# Minibinder variants against a DRTGG domain-containing protein

The target is a DRTGG domain-containing protein from Lentisphaerota.

Target sequence: MMTVGDVVEALNGELVCGADQLDRTVNGFAASDLLSDVLAVDQDDFALLTGLTNAQVVRTADITGACCIVIVRNKQPQQPASALAQAMGIPIILCPYSMFEACSRLSHFTESKDDTASRAANPSGTRTDVPDQSARGNDD

Starting binder sequence: STPEEDVARFAHMFAELVALINALLDRGDPGDRPRIQRLLEKLGKFEEWLGEDITEEAKRRAREVRARV

Structure prediction before any mutation:
């Protein structure tokens, strides 16, 4: 079982807001710079990995039920995004890595932590947390 | 991004969500019903965020997709 705090550790991340949420469970990952793909995610409490920095990311996280936002490549959230995330209780984690490397580090972290069953993968290019055949409902 | 880009992104995302729900309904697979209900919940949250900025056509499409459920 992975928490928001584990995501911070796995990514050598910097927490911008949401420090009171570090024990929140992370049930999967979605990595996308196309926010409409995130709307199709069929689970709650996933970590959203993105290179986007605007308030729309935070609004999408709220609509879809993401538990935290990871901004890759050391990008800084715009002030309206940070303010909204803080108001909504959604942690923002800054990550120095590219999206591909961040996904790789999260995958290795879950494997090394306790050798338990695989956890959820991001829905845009990897396996899901729930073993279903078409969680996204599209051909990707 | 600019305010115009954000408005266009919202309109696109709303249309894609409606299209996904319609595509699942068109398939007619009873196993999709729980997913359709979760997508309808997301549609409602999206409408809440947009408020009065929702066009009349978008409102009509949302009513139409809900009537199909």

All structures and outcomes here are computed from predictions of the interface, and none is measured.

## The surface around target Leu39 and Arg59

The first step applies M13W+W49N to the starting binder. Binder Met13 nestles among target Leu35, Ser36, Leu39 and Thr60, while binder Trp49 lies against target Arg59, Leu84 and Met88. The variant ranks worse and has no reliable binding position. Tryptophan may crowd the methionine site, or asparagine may cover too little surface.

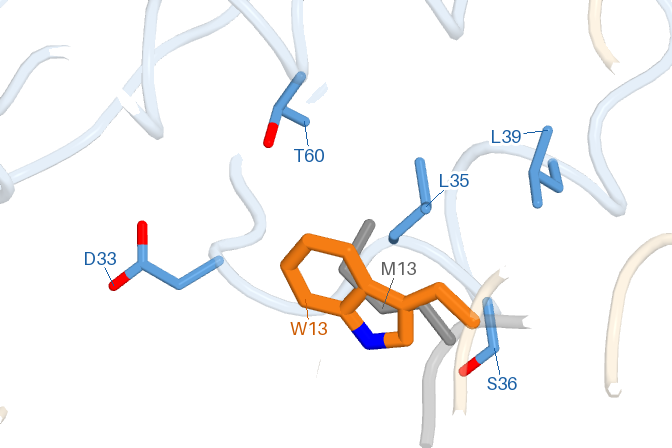
M13W beside target Leu35, Ser36, Leu39 and Thr60, with the old side chain gray, the new one orange and target residues blue. These views use one predicted model apiece and draw its polar contacts as dashes; only those that persist from model to model count as bonds in the text.

F10K replaces a helix 1 phenylalanine that rests against target Gln56 and Arg59. The modelled interface improves greatly, and this variant becomes the parent sequence. Lys10 only grazes Gln56, but binder Lys42 gains a hydrogen bond to target Thr64, and binder Trp49 trades target Leu84 for Gln56. Removing a bulky ring from polar surroundings may let the binder settle better.

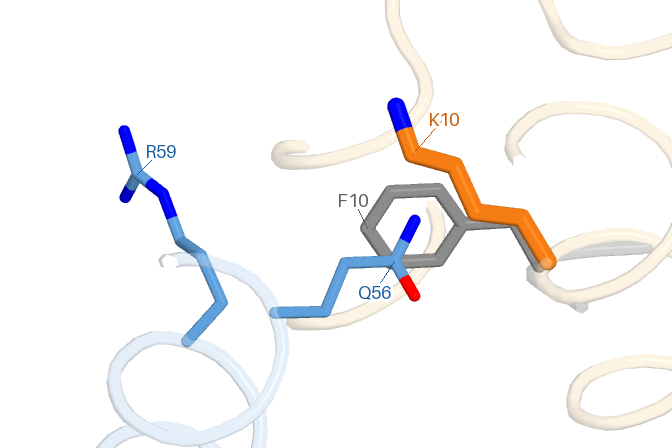
F10K with target Gln56 and Arg59.

## The acidic loop and its neighbours

R35V changes a helix 2 arginine that forms a salt bridge with target Asp42 and a hydrogen bond to the backbone of target Ala40. It ranks far lower than the parent sequence, and its placement is uncertain. Short, uncharged valine can supply neither interaction, which probably explains the drop.

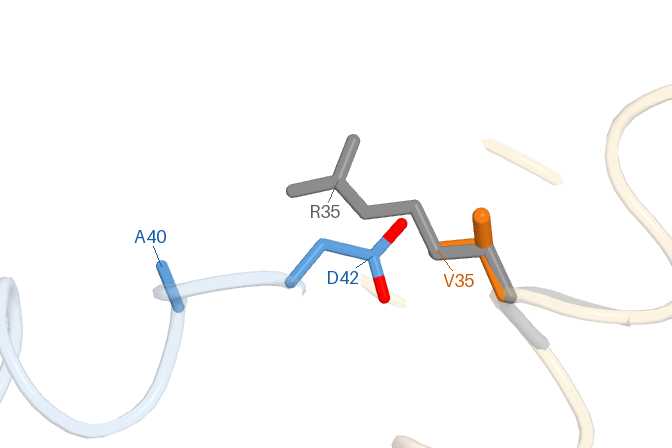
R35V laid onto the parent's pose, near target Ala40 and Asp42.

Further along helix 2, K45V replaces a lysine lying against target Ile63. This is predicted to weaken binding sharply, leaving no dependable pose. Valine may lack the reach of lysine's long carbon chain, and its branching suits helices less well.

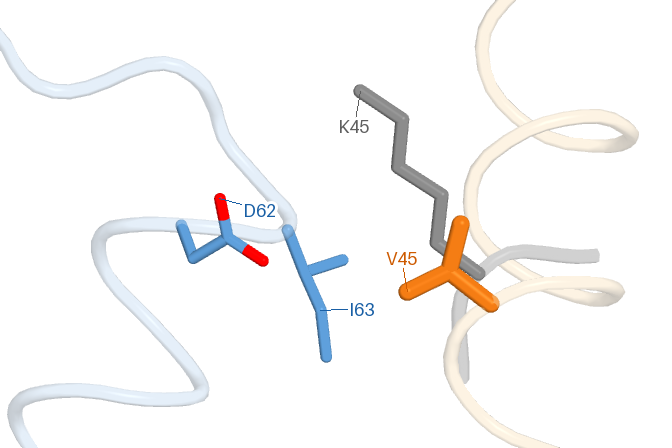
K45V next to target Asp62 and Ile63.

R38Y+K45L alters that same lysine along with binder Arg38, a salt-bridge partner of target Asp42. The pair ranks far worse and cannot be placed reliably. Losing positive charge opposite an acidic surface is a plausible cause, though neither change is isolated.

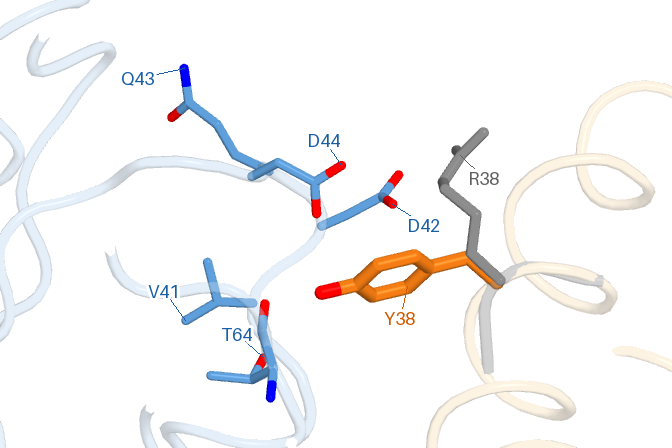
R38Y superposed on the parent's pose, with target Asp42, Gln43 and Asp44.

In E16K+R38K, binder Glu16, which contacts target Ser36, and binder Arg38, paired with target Asp42, both become lysine. The modelled interface deteriorates. Lys16 hydrogen-bonds to Ser36 and pairs with target Asp37, Lys38 switches to target Asp44, and binder Lys45 bonds to the backbone of target Asp62. These gains apparently fail to offset the loss of Arg38's bridge to Asp42 and of binder Lys42's bond to target Thr64.

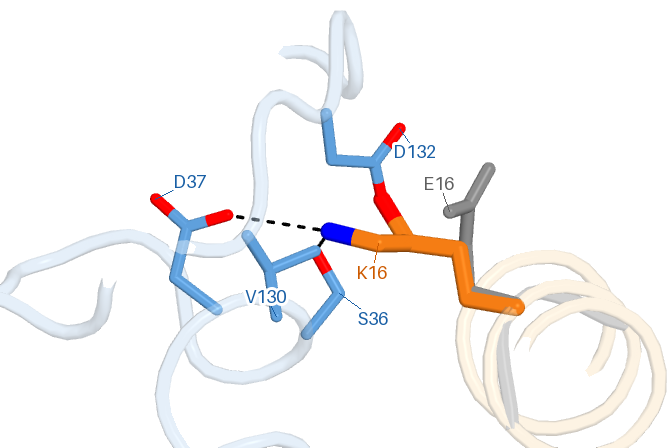
E16K near target Ser36 and Asp37, with the old binder laid onto the new pose.

R35N+R38D replaces both binder arginines that pair with target Asp42. The result ranks much lower, with no clear binding position. Asparagine cannot form a salt bridge, and the new aspartate probably repels the acidic loop.

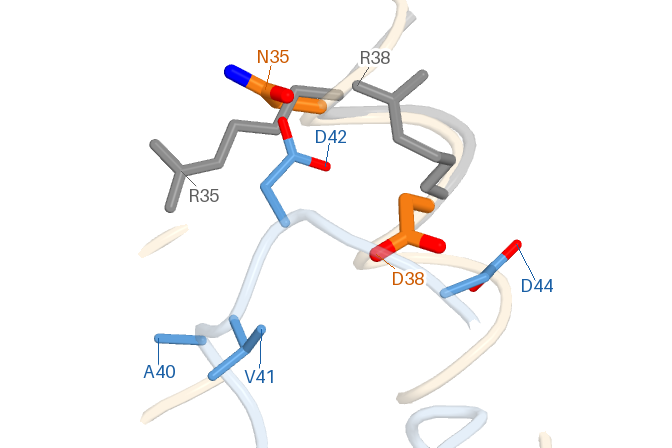
R35N+R38D laid onto the parent's pose, facing target Ala40, Val41, Asp42 and Asp44.

## The target helix from Gln56 to Thr64

W49Y acts on the binder tryptophan that now spans target Gln56, Arg59 and Ile63. It ranks worse. Tyrosine keeps Arg59 and Ile63 but loses Gln56, suggesting that the smaller ring covers this helix less fully.

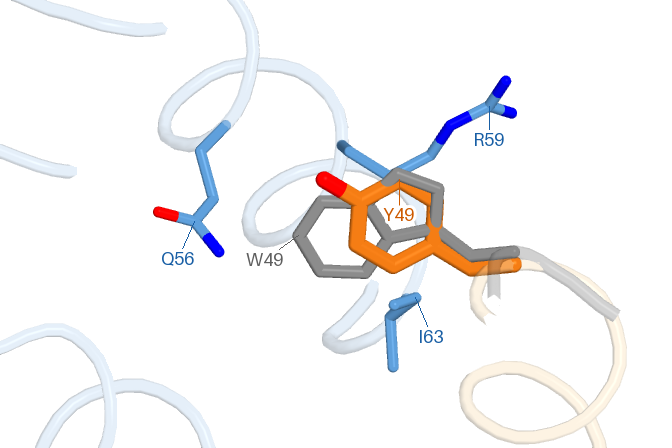
W49Y against target Gln56, Arg59 and Ile63.

The next step is D6Y+K42E. Binder Asp6 only brushes target Gln56, whereas binder Lys42 hydrogen-bonds to the backbone of target Leu39 and Val41 and to Thr64, and lies along Ile63. Predicted binding weakens greatly, and the pose becomes uncertain. Glutamate cannot donate hydrogen bonds to backbone carbonyls, but the tyrosine could also be responsible.

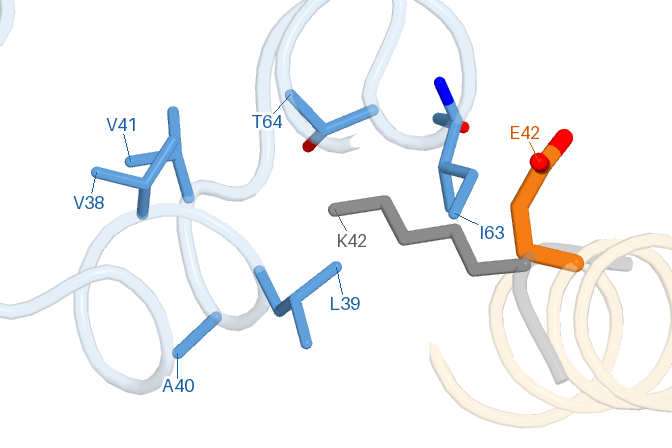
K42E superposed on the parent's pose, among target Leu39, Val41, Ile63 and Thr64.

D6T+K10S puts small hydroxyl side chains at two helix 1 positions that skim target Gln56. This variant ranks lower. Thr6 remains peripheral and Ser10 hydrogen-bonds to Gln56, while binder Lys42 loses its hold on target Thr64. That distant loss may outweigh the local gain.

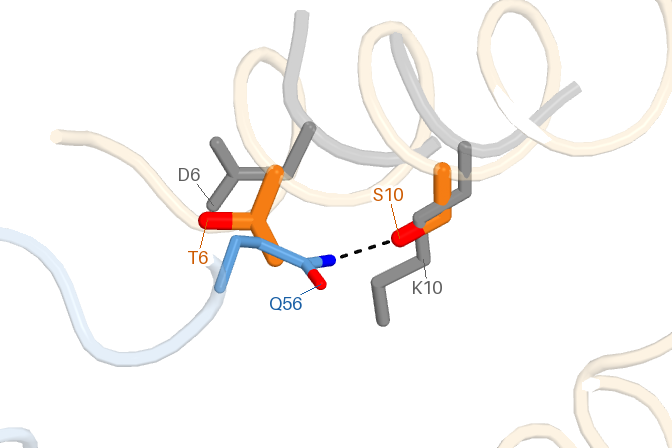
D6T+K10S with target Gln56.

D6H changes only the aspartate at the edge of target Gln56. The modelled interface deteriorates. Histidine makes the same glancing contact, so the contacts do not explain the result.

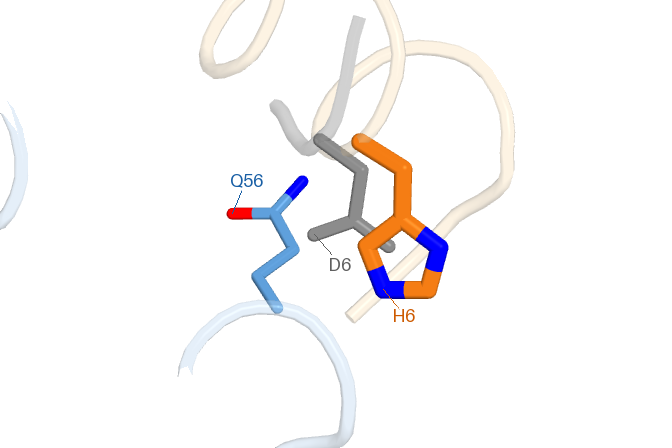
D6H beside target Gln56.

## The patch around target Leu39

M13G+K42I replaces binder Met13, seated against target Leu35, Ser36 and Leu39, and binder Lys42, bonded to the target backbone. It ranks far worse, and no convincing pose emerges. Glycine gives up hydrophobic packing and isoleucine gives up side-chain hydrogen bonding, so either could account for the fall.

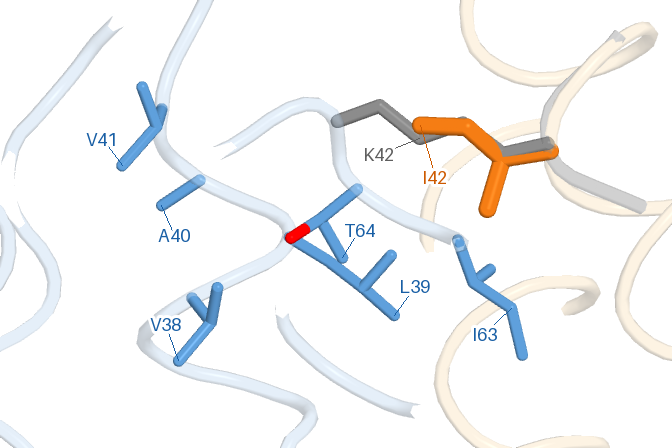
K42I among target Leu39, Val41, Ile63 and Thr64.

D6H+M13Y combines the histidine near target Gln56 with a tyrosine at that same methionine site. The combination is predicted to weaken binding severely and has no reliable placement. Since D6H alone costs less, Tyr13 probably adds to the damage, perhaps because a rigid ring fits poorly where flexible methionine adapts.

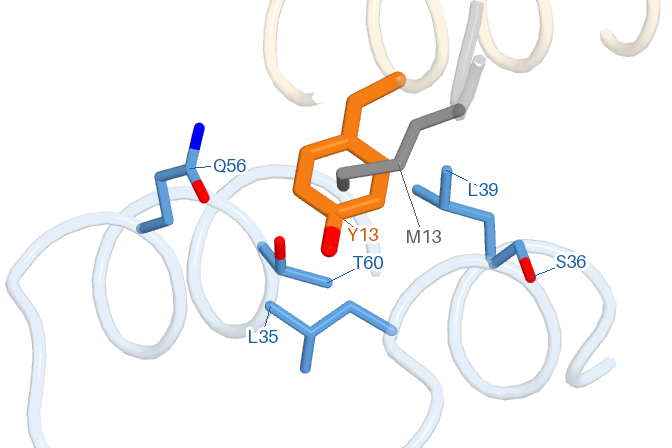
M13Y with target Leu35, Ser36, Leu39, Gln56 and Thr60.

L39I alters the binder's own Leu39, a helix 2 residue in marginal contact with target Leu39. It ranks much lower, with an uncertain pose. So faint a contact explains little, though isoleucine's branching might disturb the packing of the binder's helices.

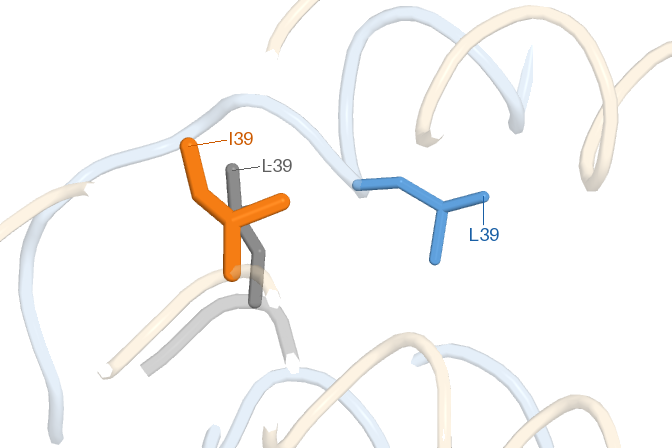
Binder change L39I opposite target Leu39.

L20M lengthens a helix 1 side chain that rests on target Ala40. The variant ranks worse. Methionine reaches target Leu39 as well as Ala40, but binder Lys42 loses its hydrogen bond to target Thr64, possibly reflecting a small shift in seating.

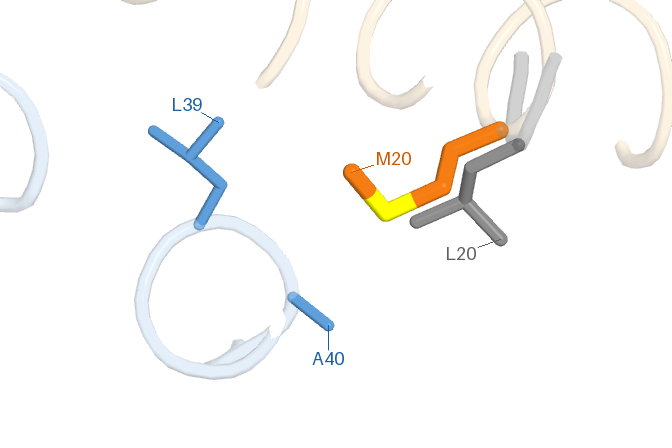
L20M against target Leu39 and Ala40.

## The edge at target Gln56

D6Y now appears alone, replacing the aspartate that grazes target Gln56. The modelled interface deteriorates badly, leaving no dependable pose. The ring may be too bulky here, or the aspartate's charge may matter. This also means that the earlier D6Y+K42E result cannot be pinned on the glutamate.

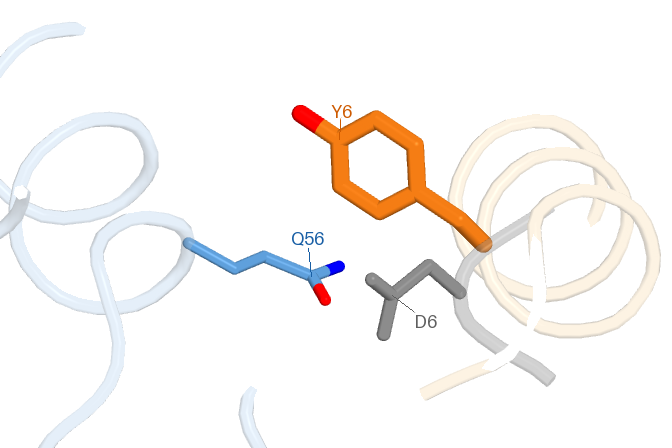
D6Y near target Gln56.

R9F+L24P changes binder Arg9, which hydrogen-bonds to target Gln56, and binder Leu24, which has no consistent target contact. The pair ranks far better and joins F10K in the parent sequence. Phe9 lies against target Leu35 and Gln56, binder Leu20 gains target Leu39, and Pro24 still makes no lasting contact. Binder Lys42 loses target Ile63 and its bond to Thr64, so that bond is evidently dispensable, and binder Phe46 leaves target Leu39. Covering hydrophobic Leu35 may drive the gain, but proline could also reshape the end of helix 1.

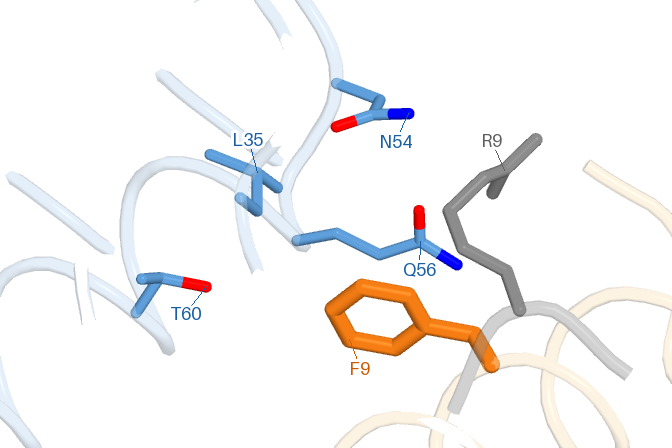
R9F with target Leu35, Asn54, Gln56 and Thr60.

## The backbone of the acidic loop

K42R+W49Y changes the lysine bonded to the backbone of target Leu39 and Val41, and the tryptophan now resting on target Arg59 and Ile63. This step is predicted to strengthen binding, and both changes are kept. Arg42 retains those bonds, adds others to the backbone of target Gln43 and Thr64, contacts Ile63 and forms a salt bridge with target Asp44. Tyr49 keeps the tryptophan's partners. Binder Arg38 gains target Gln43 and Asp44, although binder Arg35 loses its bond to target Ala40 and binder Glu41 approaches the like-charged Asp44. Arginine's broad hydrogen-bonding group is a likely contributor, given that W49Y ranks worse on an earlier parent, but K42R is never tested alone.

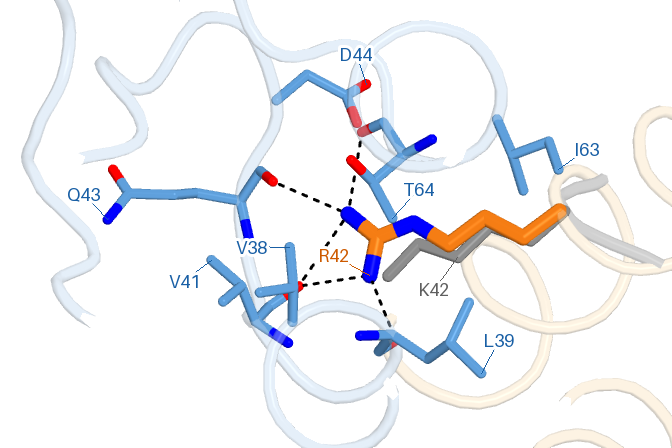
K42R among target Leu39, Val41, Gln43, Asp44, Ile63 and Thr64.

## The whole interface

The best design overall carries R9F+F10K+L24P+K42R+W49Y. It ranks far better than the start, and its interface is predicted with confidence.

Final sequence: STPEEDVAFKAHMFAELVALINAPLDRGDPGDRPRIQRLLERLGKFEEYLGEDITEEAKRRAREVRARV

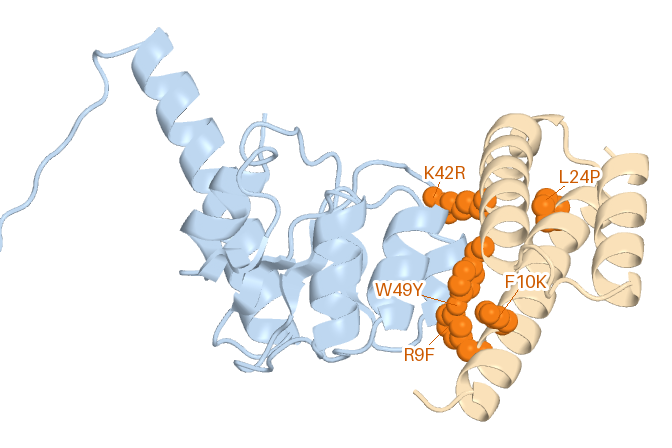
The final complex, with the target pale blue, the binder pale orange and side chains that differ from the start as orange spheres.

The predictions favor long, positively charged side chains on binder helix 2. Arg35 and Arg38 engage the target's acidic loop at Asp42 and Asp44, Arg42 donates hydrogen bonds to the target backbone, and Lys45 reaches target Asp62 and Ile63. Beside them, aromatic residues at binder positions 46 and 49 cover target Ile63 and Arg59.

On helix 1, they favor hydrophobic Phe9, Met13 and Leu20 over target Leu35, Leu39 and Ala40, with lysine preferred to phenylalanine at binder position 10. Phe9 is supported only together with Pro24, and Tyr49 only with Arg42.

The changes to avoid, by these predictions, are stripping positive charge from helix 2, putting a ring or glycine at position 13, and replacing binder Asp6 or Leu39, which appear to matter despite their faint contact with the target.